Target, protein archease: MYYLDHTADVQLHSWGDTLEEAFEQIVMAMFGYMTDIETVQPSTTIEVEAEGHDMLSLLYNFMDEWLYQFSAEMFFIPREMKVIHMDRVNYKIRSIGWGEQFDLDKHPQGTEVKAITYSAMQIHEDEKPQIFVIIDI

Starting binder, a 118-residue nanobody (VHH): QVQLQESGGGLVQPGGSLRLSCIASGRTDGLSSMGWFRQVPGKERTFVSGIIVLLDKTYYVNSVKGRFTISRDRAKNTVYLQMNSLKPEDTAVYYCAAQGYSPSSRYWGQGTQVTVSS

Computed backbone of the complex, before any changes:
């Protein structure tokens, strides 16, 4: 007997006055699924860089690199984040996050995010910068 | 390189007030945040309060909210911690901290003792 793995997924939606803000907020929405951001103190800082070959791959790699900082490296949770440089010609992004290491005695455990997906990924820039991303949980 | 110098610690009775100062010197144009940590003997340094310079936002650990106020004077590259309604459990060495844009750009002062005792 063969069972198909049931993928749970969630669509994240972010917006901002700029595309940089929408990128910031899609990452913060992802972390908000994993814990209560209000419990995170901005006690330390990390810098996260990513690059792609178009804007969709840039977004994917940006979110994936942030997820990596939590899931596999430092268990870092940002309280605040700022995109400090976005190169839309060469598809590079730099960001800084203020936060701390995840600690179960301090931060409630939410839902594990397993992957970023390209499924129905959308970047809208025209009237109101907005982003939609489906993540696997 | 950034150097930090704290001042303003001392002995105070419960309910009293102190104002800590931290002067930053050197290459301060690259700082993203500044703040205060405290340490009691035998424990790790813990976050007390901070300012994220890029966002002009202030943060406090829950145990000091409403009693402590962080502020800065950009012209003097100085951060202040006004500590009111002090309690014995606030007794610690208080350290100024500053952060650049990379993880390796973390700077600490030498610390100033705050003692709250009757």
């Amino acid at each position: 007997m063969y069972y198909l793995d049931h993928t749970a997924d969630v669509q994240l939606h972010s917006w901002g006055d700029t595309l940089e803000e929408a990128f910031e907020q899609i990452v913060m929405a992802m972390f908000g699924y994993m814990t209560d951001i209000e419990t995170v103190q901005p006690s330390t800082t990390i810098e996260v860089e990513a690059e792609g070959h178009d804007m969709l791959s840039l977004l994917y790699n940006f979110m994936d690199e942030w997820l990596y900082q939590f899931s596999a490296e430092m268990f870092f949770i940002p309280r605040e984040m700022k995109v400090i440089h976005m190169d839309r010609v060469n598809y590079k992004i730099r960001s800084i996050g203020w936060g701390e290491q995840f600690d179960l005695d301090k931060h409630p455990q939410g839902t594990e995010v397993k992957a970023i997906t390209y499924s129905a990924m959308q970047i809208h820039e025209d009237e109101k910068p907005q982003i939609f991303v489906i993540i696997d949980i | 390189q950034v150097q930090l110098q704290e001042s303003g610690g001392g002995l105070v009775q419960p309910g009293g007030s102190l104002r800590l100062s931290c002067i930053a010197s050197g290459r301060t144009d690259g700082l993203s945040s500044m703040g205060w940590f405290r340490q009691v003997p035998g424990k790790e340094r813990t976050f007390v309060s901070g300012i994220i310079v890029l966002l002009d936002k202030t943060y406090y650990v829950n145990s000091v909210k409403g009693r402590f106020t962080i502020s800065r004077d950009r012209a003097k590259n100085t951060v202040y911690l006004q500590m009111n309604s002090l309690k014995p459990e606030d007794t610690a060495v208080y350290y100024c901290a500053a952060q650049g844009y990379s993880p390796s750009s973390r700077y600490w002062g030498q610390g100033t003792q705050v003692t709250v005792s009757s």

The site on archease comprises strand residues Thr45, Arg79, Glu80, Lys82, Ile84, Ile96 and Trp98, loop residues Gln41, Pro42 and Ser43, and the helical Glu38. Numbering is sequential along each chain, not by an antibody scheme. All structures and all changes in binding are computed, and none has been checked by experiment. Every edit is in the binder, and each design is compared with the parent sequence, the best obtained up to that point.

Design 1 combines p.Ser33Phe in CDR1 with p.Gln99Thr in CDR3. Ser33 only grazes target Thr45 and Trp98, while Gln99 rests against Thr45. Predicted binding is stronger, and both edits enter the parent sequence. Phe33 lies against target Pro42, and the shorter Thr99 keeps only a marginal contact with Thr45. An aromatic ring on a proline is a favorable nonpolar pairing and may account for the gain, although neither edit is tested alone.

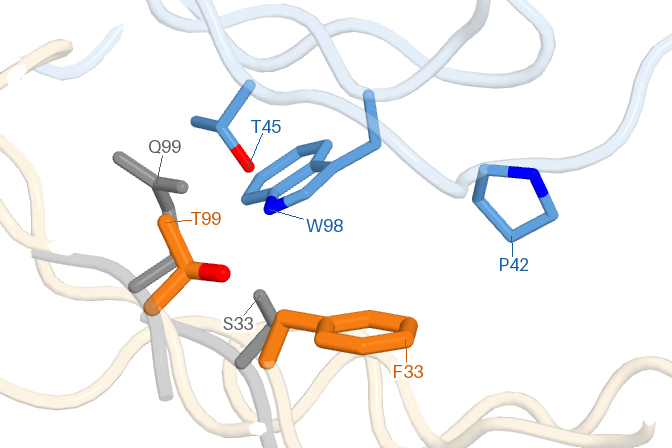
Edits p.Ser33Phe and p.Gln99Thr with target Pro42, Thr45 and Trp98; in the close-ups, old side chains are gray, new ones orange and target residues blue. Dashes in these pictures mark polar contacts in a single prediction; some don't hold up in repeat predictions, and the text doesn't count them.

Design 2 pairs p.Ser32Trp in CDR1 with p.Tyr59Met in CDR2. In this parent, Ser32 brushes target Thr45 and Trp98, and Tyr59 contacts Pro42, Arg79 and Glu80, hydrogen-bonding to the last. Predicted affinity falls sharply, and the pair is discarded. The binder cannot be placed reliably, so there are no new contacts to read and the loss cannot be divided between the edits.

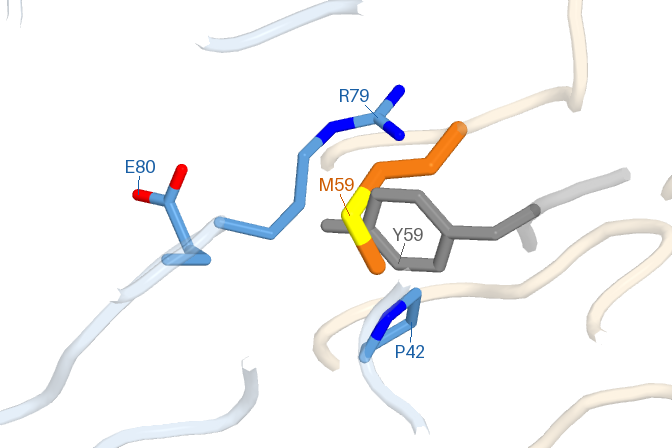
Edit p.Tyr59Met with target Pro42, Arg79 and Glu80.

Design 3 carries p.Ser32Trp alone, replacing the small serine that lies lightly against target Thr45 and Trp98. The predicted effect is strongly negative, and Ser32 stays. Trp32 reaches target Ile84 and Ile96, and binder Pro103 meets Thr45, but binder Phe33 leaves Pro42 and Tyr101 leaves Ile96. The bulky indole appears to make its contacts at its neighbors' expense. This edit could by itself explain much of the loss in design 2, leaving the effect of methionine at position 59 open.

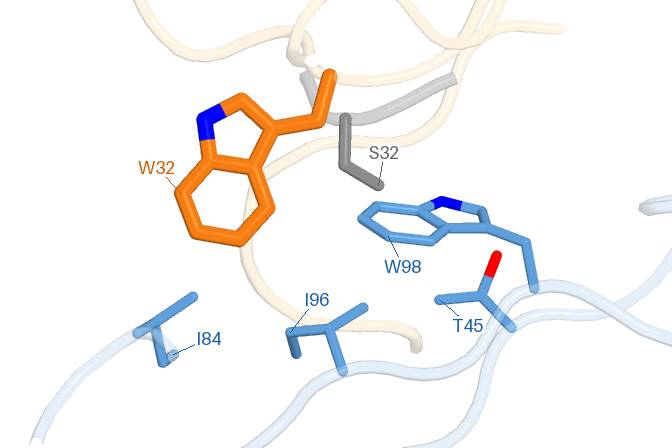
Edit p.Ser32Trp with target Thr45, Ile84, Ile96 and Trp98.

Design 4 makes two CDR2 edits, p.Lys57Asp and p.Tyr59Val. Lys57 forms a salt bridge with target Glu80, and Tyr59 hydrogen-bonds to that glutamate while also touching Pro42 and Arg79. The combination is predicted to be highly deleterious, and neither edit is kept. No dependable binding geometry emerges. Aspartate would turn an attraction to Glu80 into a repulsion, which is a plausible cause, but the contribution of valine cannot be separated from it.

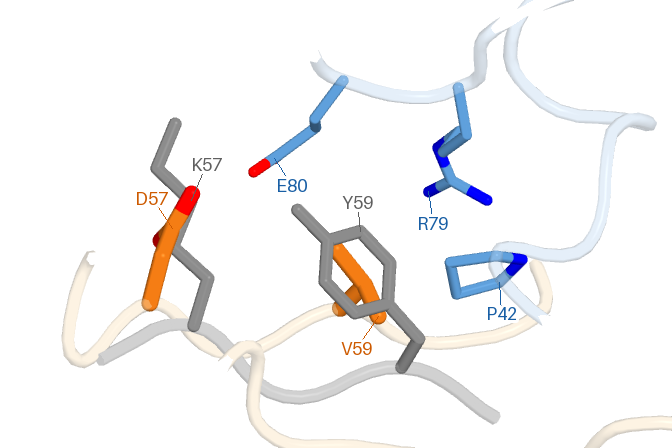
Edits p.Lys57Asp and p.Tyr59Val with target Pro42, Arg79 and Glu80.

Design 5 introduces p.Tyr59Lys, exchanging the ring that spans target Pro42, Arg79 and Glu80 for a flexible, positively charged chain. Predicted binding is much weaker, and the parent sequence is unchanged. The modelled complex is again too uncertain to interpret. Although lysine might pair with Glu80, it would also bring positive charge close to target Arg79 and binder Lys57, and it probably makes a poor cover for the nonpolar Pro42.

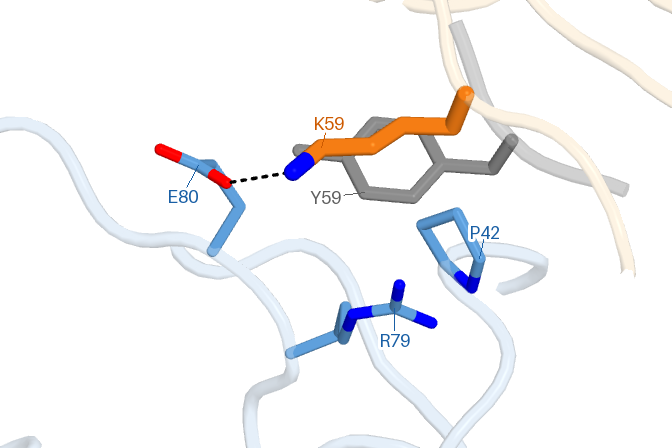
Edit p.Tyr59Lys with target Pro42, Arg79 and Glu80.

Design 6 tests p.Arg106Gln in CDR3, where the arginine donates a hydrogen bond to the backbone of target Ser43. Predicted affinity rises, and the edit joins the parent sequence. Gln106 makes no persistent contact with archease, while binder Leu55, in CDR2, gains one with target Lys82. The arginine's hydrogen bond is evidently dispensable. Removing a long, charged side chain may let the binder settle differently, but the local contacts do not explain the gain.

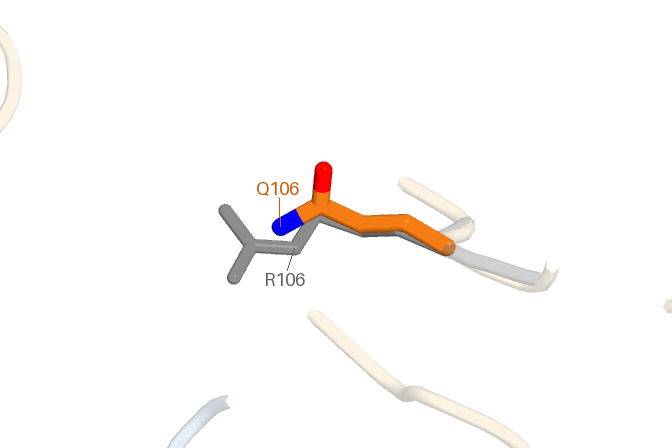
Edit p.Arg106Gln, with the old binder superposed on the new pose and no target residue near enough to be drawn.

Design 7 alters CDR3 with p.Gly100Ala and p.Pro103Val. Both original residues make only glancing contact with target Thr45. Predicted affinity drops steeply, so glycine and proline are retained. Val103 presses against Thr45, Ala100 has no lasting target contact, and binder Leu54 reaches Lys82. Meanwhile binder Ser32, which in this parent touches Thr45 and hydrogen-bonds to both Thr45 and Trp98, loses all these interactions. Glycine and proline have distinctive backbone preferences, so replacing them may reshape the loop and dislodge the serine; either edit could be responsible.

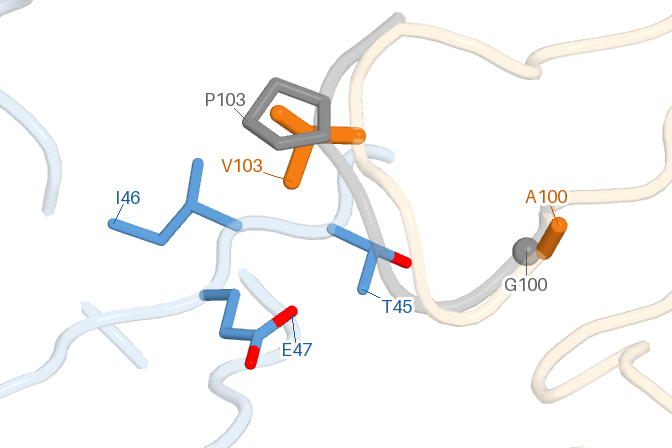
Edits p.Gly100Ala and p.Pro103Val with target Thr45, Ile46 and Glu47, the old binder superposed on the new pose.

Design 8 carries p.Ser32Met, at the serine that hydrogen-bonds to target Thr45 and Trp98. The predicted effect is large and negative, and the edit is dropped. Met32 lies against Trp98 but makes neither hydrogen bond. Binder Leu54 and Pro103 pick up target Lys82 and Thr44, respectively, whereas Phe33 loses Ser43, Tyr101 loses Thr45, and Thr99 loses the hydrogen bond it makes to the Ser43 backbone in the parent. As with tryptophan, a larger residue here seems to unsettle the surrounding interface.

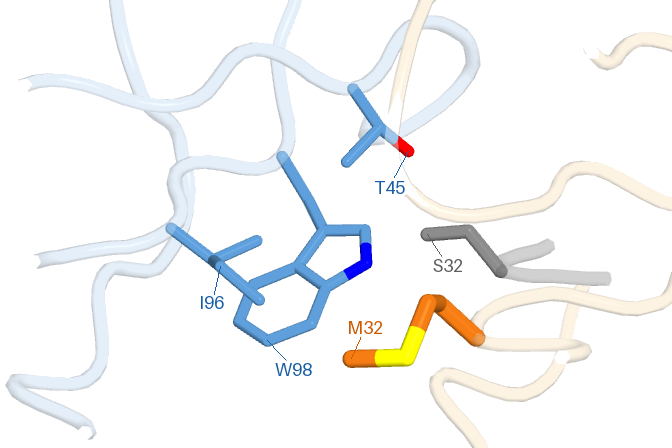
Edit p.Ser32Met with target Thr45, Ile96 and Trp98.

Design 9 shortens a CDR2 side chain with p.Leu55Val. The leucine touches target Glu80, Lys82 and Trp98. Predicted binding is weaker, and Leu55 remains. Of the three partners, valine keeps only Glu80. Binder Phe47 and Thr99 gain contact with target Ser43 and Thr45, respectively, but Ser32 comes away from Thr45 and Phe33 from Pro42. Leucine's extra length is probably needed to reach the indole of Trp98 and the aliphatic stem of Lys82.

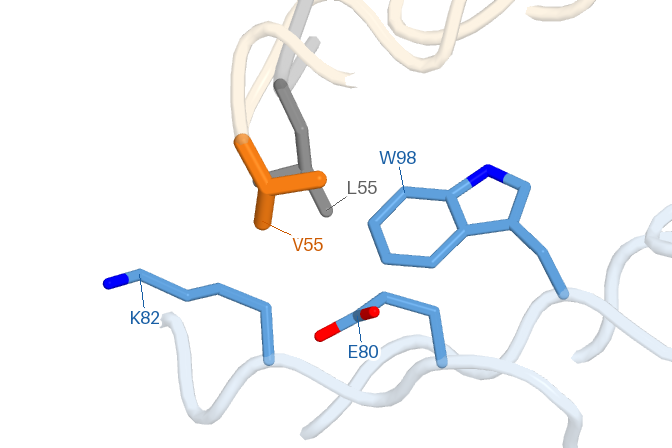
Edit p.Leu55Val with target Glu80, Lys82 and Trp98.

Design 10 joins p.Ser32Lys to p.Ile52Phe in CDR2. Ser32 hydrogen-bonds to target Thr45 and Trp98, and Ile52 sits among Pro42, Glu80 and Trp98. Together the edits are predicted to be severely deleterious, and they are not carried forward. The variant has no well-defined position on the target. Both substitutions add bulk beside Trp98, so crowding is a reasonable inference, though the share of each is unknown.

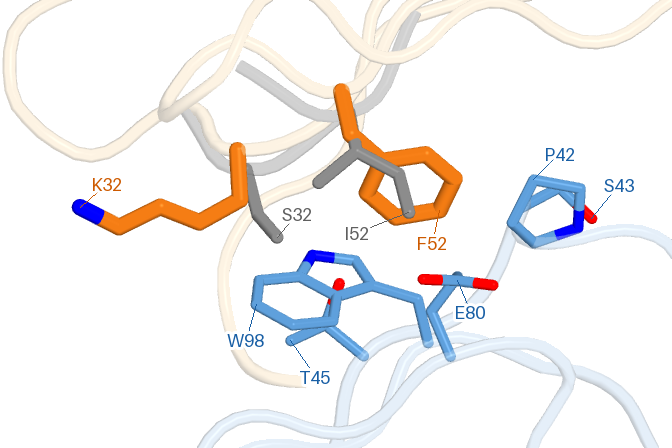
Edits p.Ser32Lys and p.Ile52Phe with target Pro42, Ser43, Thr45, Glu80 and Trp98, the variant superposed on the earlier design's pose.

Design 11 makes the single edit p.Tyr59Ile. In this parent, the tyrosine lies against target Pro42 and Arg79 and hydrogen-bonds to Glu80. The edit is predicted to be beneficial and becomes part of the parent sequence. Ile59 preserves the contacts with Pro42 and Arg79 without the hydrogen bond. In the binder framework, Phe37 shifts from target Ser43 to Gln41, and Lys65 forms a salt bridge with Glu38. A compact nonpolar side chain may cover the proline while letting the framework approach. Loss of the tyrosine hydroxyl is thus unlikely to explain the earlier results at this position: lysine introduced a charge, and methionine and valine were each accompanied by another edit.

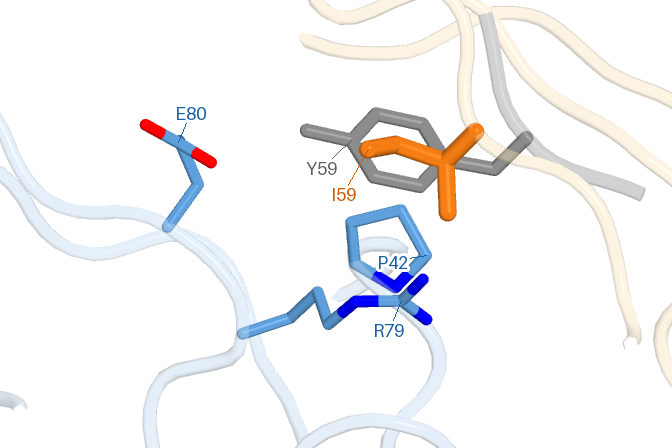
Edit p.Tyr59Ile with target Pro42, Arg79 and Glu80.

Design 12 combines p.Leu54Phe in CDR2 with p.Tyr101Phe in CDR3. Leu54 contacts target Trp98, and Tyr101 contacts Thr45 and Ile96. Predicted affinity falls substantially, and both edits are set aside. Phe54 extends over Lys82, Ile84 and Trp98, while Phe101 retains only Ile96. Along the target loop, binder Ile52 loses Pro42, Phe33 loses Ser43, and Thr99 loses its hydrogen bond to the Ser43 backbone. Added contact on the strands may come at the cost of the hold on that loop, but neither the larger ring nor the missing hydroxyl can be singled out.

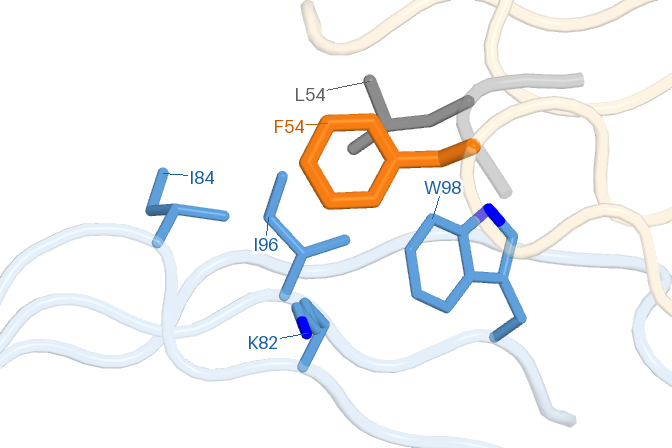
Edit p.Leu54Phe with target Lys82, Ile84, Ile96 and Trp98.

Design 13 introduces p.Ser32Tyr, moving the hydroxyl that bonds to target Thr45 and Trp98 onto the far end of an aromatic ring. Predicted binding is far weaker, and serine is kept. No trustworthy complex is obtained. In line with the other substitutions here, a hydroxyl alone seems insufficient, and the side chain probably also has to be short.

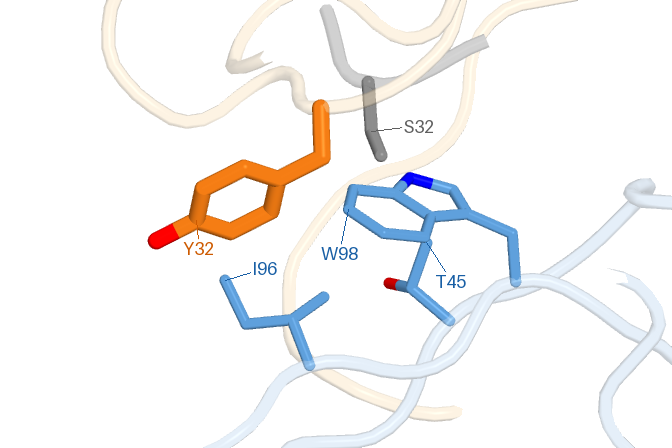
Edit p.Ser32Tyr with target Thr45, Ile96 and Trp98.

Design 14 applies p.Leu55Val to the parent that now contains Ile59, in which Leu55 contacts target Lys82 and Trp98. The predicted effect is strongly negative, more so than in design 9, and the edit is not adopted. Val55 only skims Lys82, and the binder moves on the target. Its Ser32 and Phe33 come against Trp98, and Phe37 against Ser43, but the Ser32 hydrogen bond to Thr45 is lost, as are the contacts of Phe33 with Ser43 and Ile52 with Pro42. In both backgrounds valine fails to reach Trp98, suggesting that leucine helps to fix the binder's orientation.

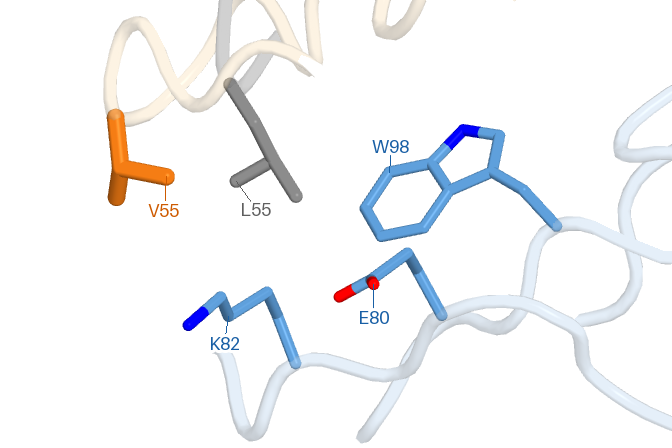
Edit p.Leu55Val with target Glu80, Lys82 and Trp98.

Design 15 removes a single methyl group with p.Ile52Val. The isoleucine bridges target Pro42, Glu80 and Trp98. Predicted affinity falls markedly, and the parent sequence stands. The binder's placement becomes uncertain, so no contacts can be assigned. Valine may be too short to link the loop to the strands. A close size requirement would also fit the result with phenylalanine, although that design carried a second edit.

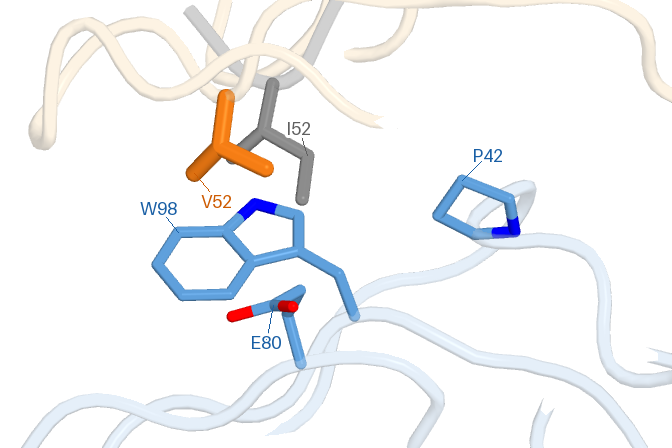
Edit p.Ile52Val with target Pro42, Glu80 and Trp98.

Design 16 carries p.Thr99Tyr in CDR3, where the threonine hydrogen-bonds to the backbone of target Ser43. The edit is predicted to be strongly deleterious, and Thr99 is retained. Tyr99 hydrogen-bonds to the backbone of Pro42 and Ser43 and lies along Ser43, Thr44 and Thr45. Binder Ser32, Phe37 and Leu54 gain contact with target Trp98, Ser43 and Lys82, respectively. However, Ser32 loses its hydrogen bond to Thr45, Phe33 leaves Ser43, and Phe37 leaves Gln41. The ring seems to wedge against the target loop and displace a better-fitting arrangement.

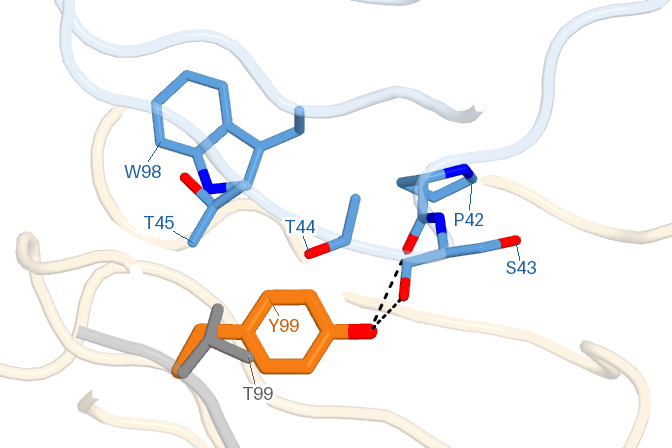
Edit p.Thr99Tyr with target Pro42, Ser43, Thr44, Thr45 and Trp98, the old binder superposed on the new pose.

The best sequence overall is design 11, which carries p.Ser33Phe, p.Tyr59Ile, p.Gln99Thr and p.Arg106Gln. Its predicted binding is much stronger than that of the starting nanobody, and its interface is modelled with confidence.

Final binder: QVQLQESGGGLVQPGGSLRLSCIASGRTDGLSFMGWFRQVPGKERTFVSGIIVLLDKTIYVNSVKGRFTISRDRAKNTVYLQMNSLKPEDTAVYYCAATGYSPSSQYWGQGTQVTVSS

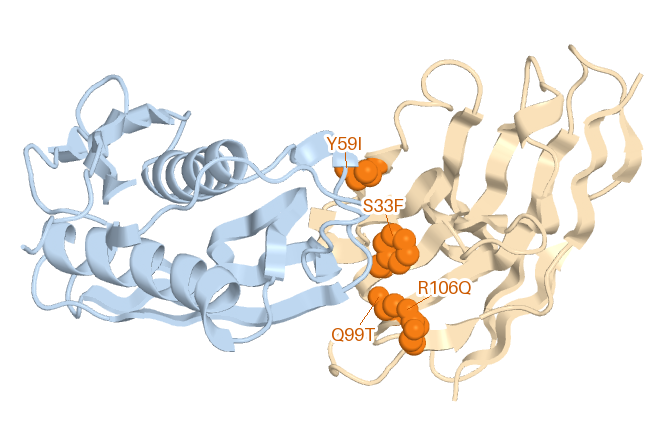
The whole final complex, with archease in pale blue, the binder in pale orange and side chains that differ from the start as orange spheres.

The predictions favor a binder that holds the Gln41–Ser43 loop of archease and the strand surface around Trp98 at once. The target loop is covered by nonpolar side chains: binder Phe33, Phe47, Ile52 and Ile59 surround Pro42, with Phe37 at Gln41. On the strands, binder Ile52, Leu54 and Leu55 meet Trp98, and Tyr101 lies over Thr45 and Ile96. Small hydroxyl residues suit the tight polar positions, with binder Ser32 bonding to target Thr45 and Trp98, and Thr99 to the Ser43 backbone. Binder Lys57 and Lys65 complement target Glu80 and Glu38, although Lys65 also lies near the like-charged Arg79. At binder position 106, glutamine is preferred to arginine despite making no stable contact.

The predictions disfavor enlarging binder position 32, placing tyrosine at 99, shortening Ile52 or Leu55 to valine, and putting lysine at 59. On the weaker evidence of paired edits, they also argue against an acidic residue at 57, phenylalanine at 52, 54 or 101, and replacement of Gly100 and Pro103. A larger side chain that touches more of archease is repeatedly disfavored when its neighbors lose their own contacts.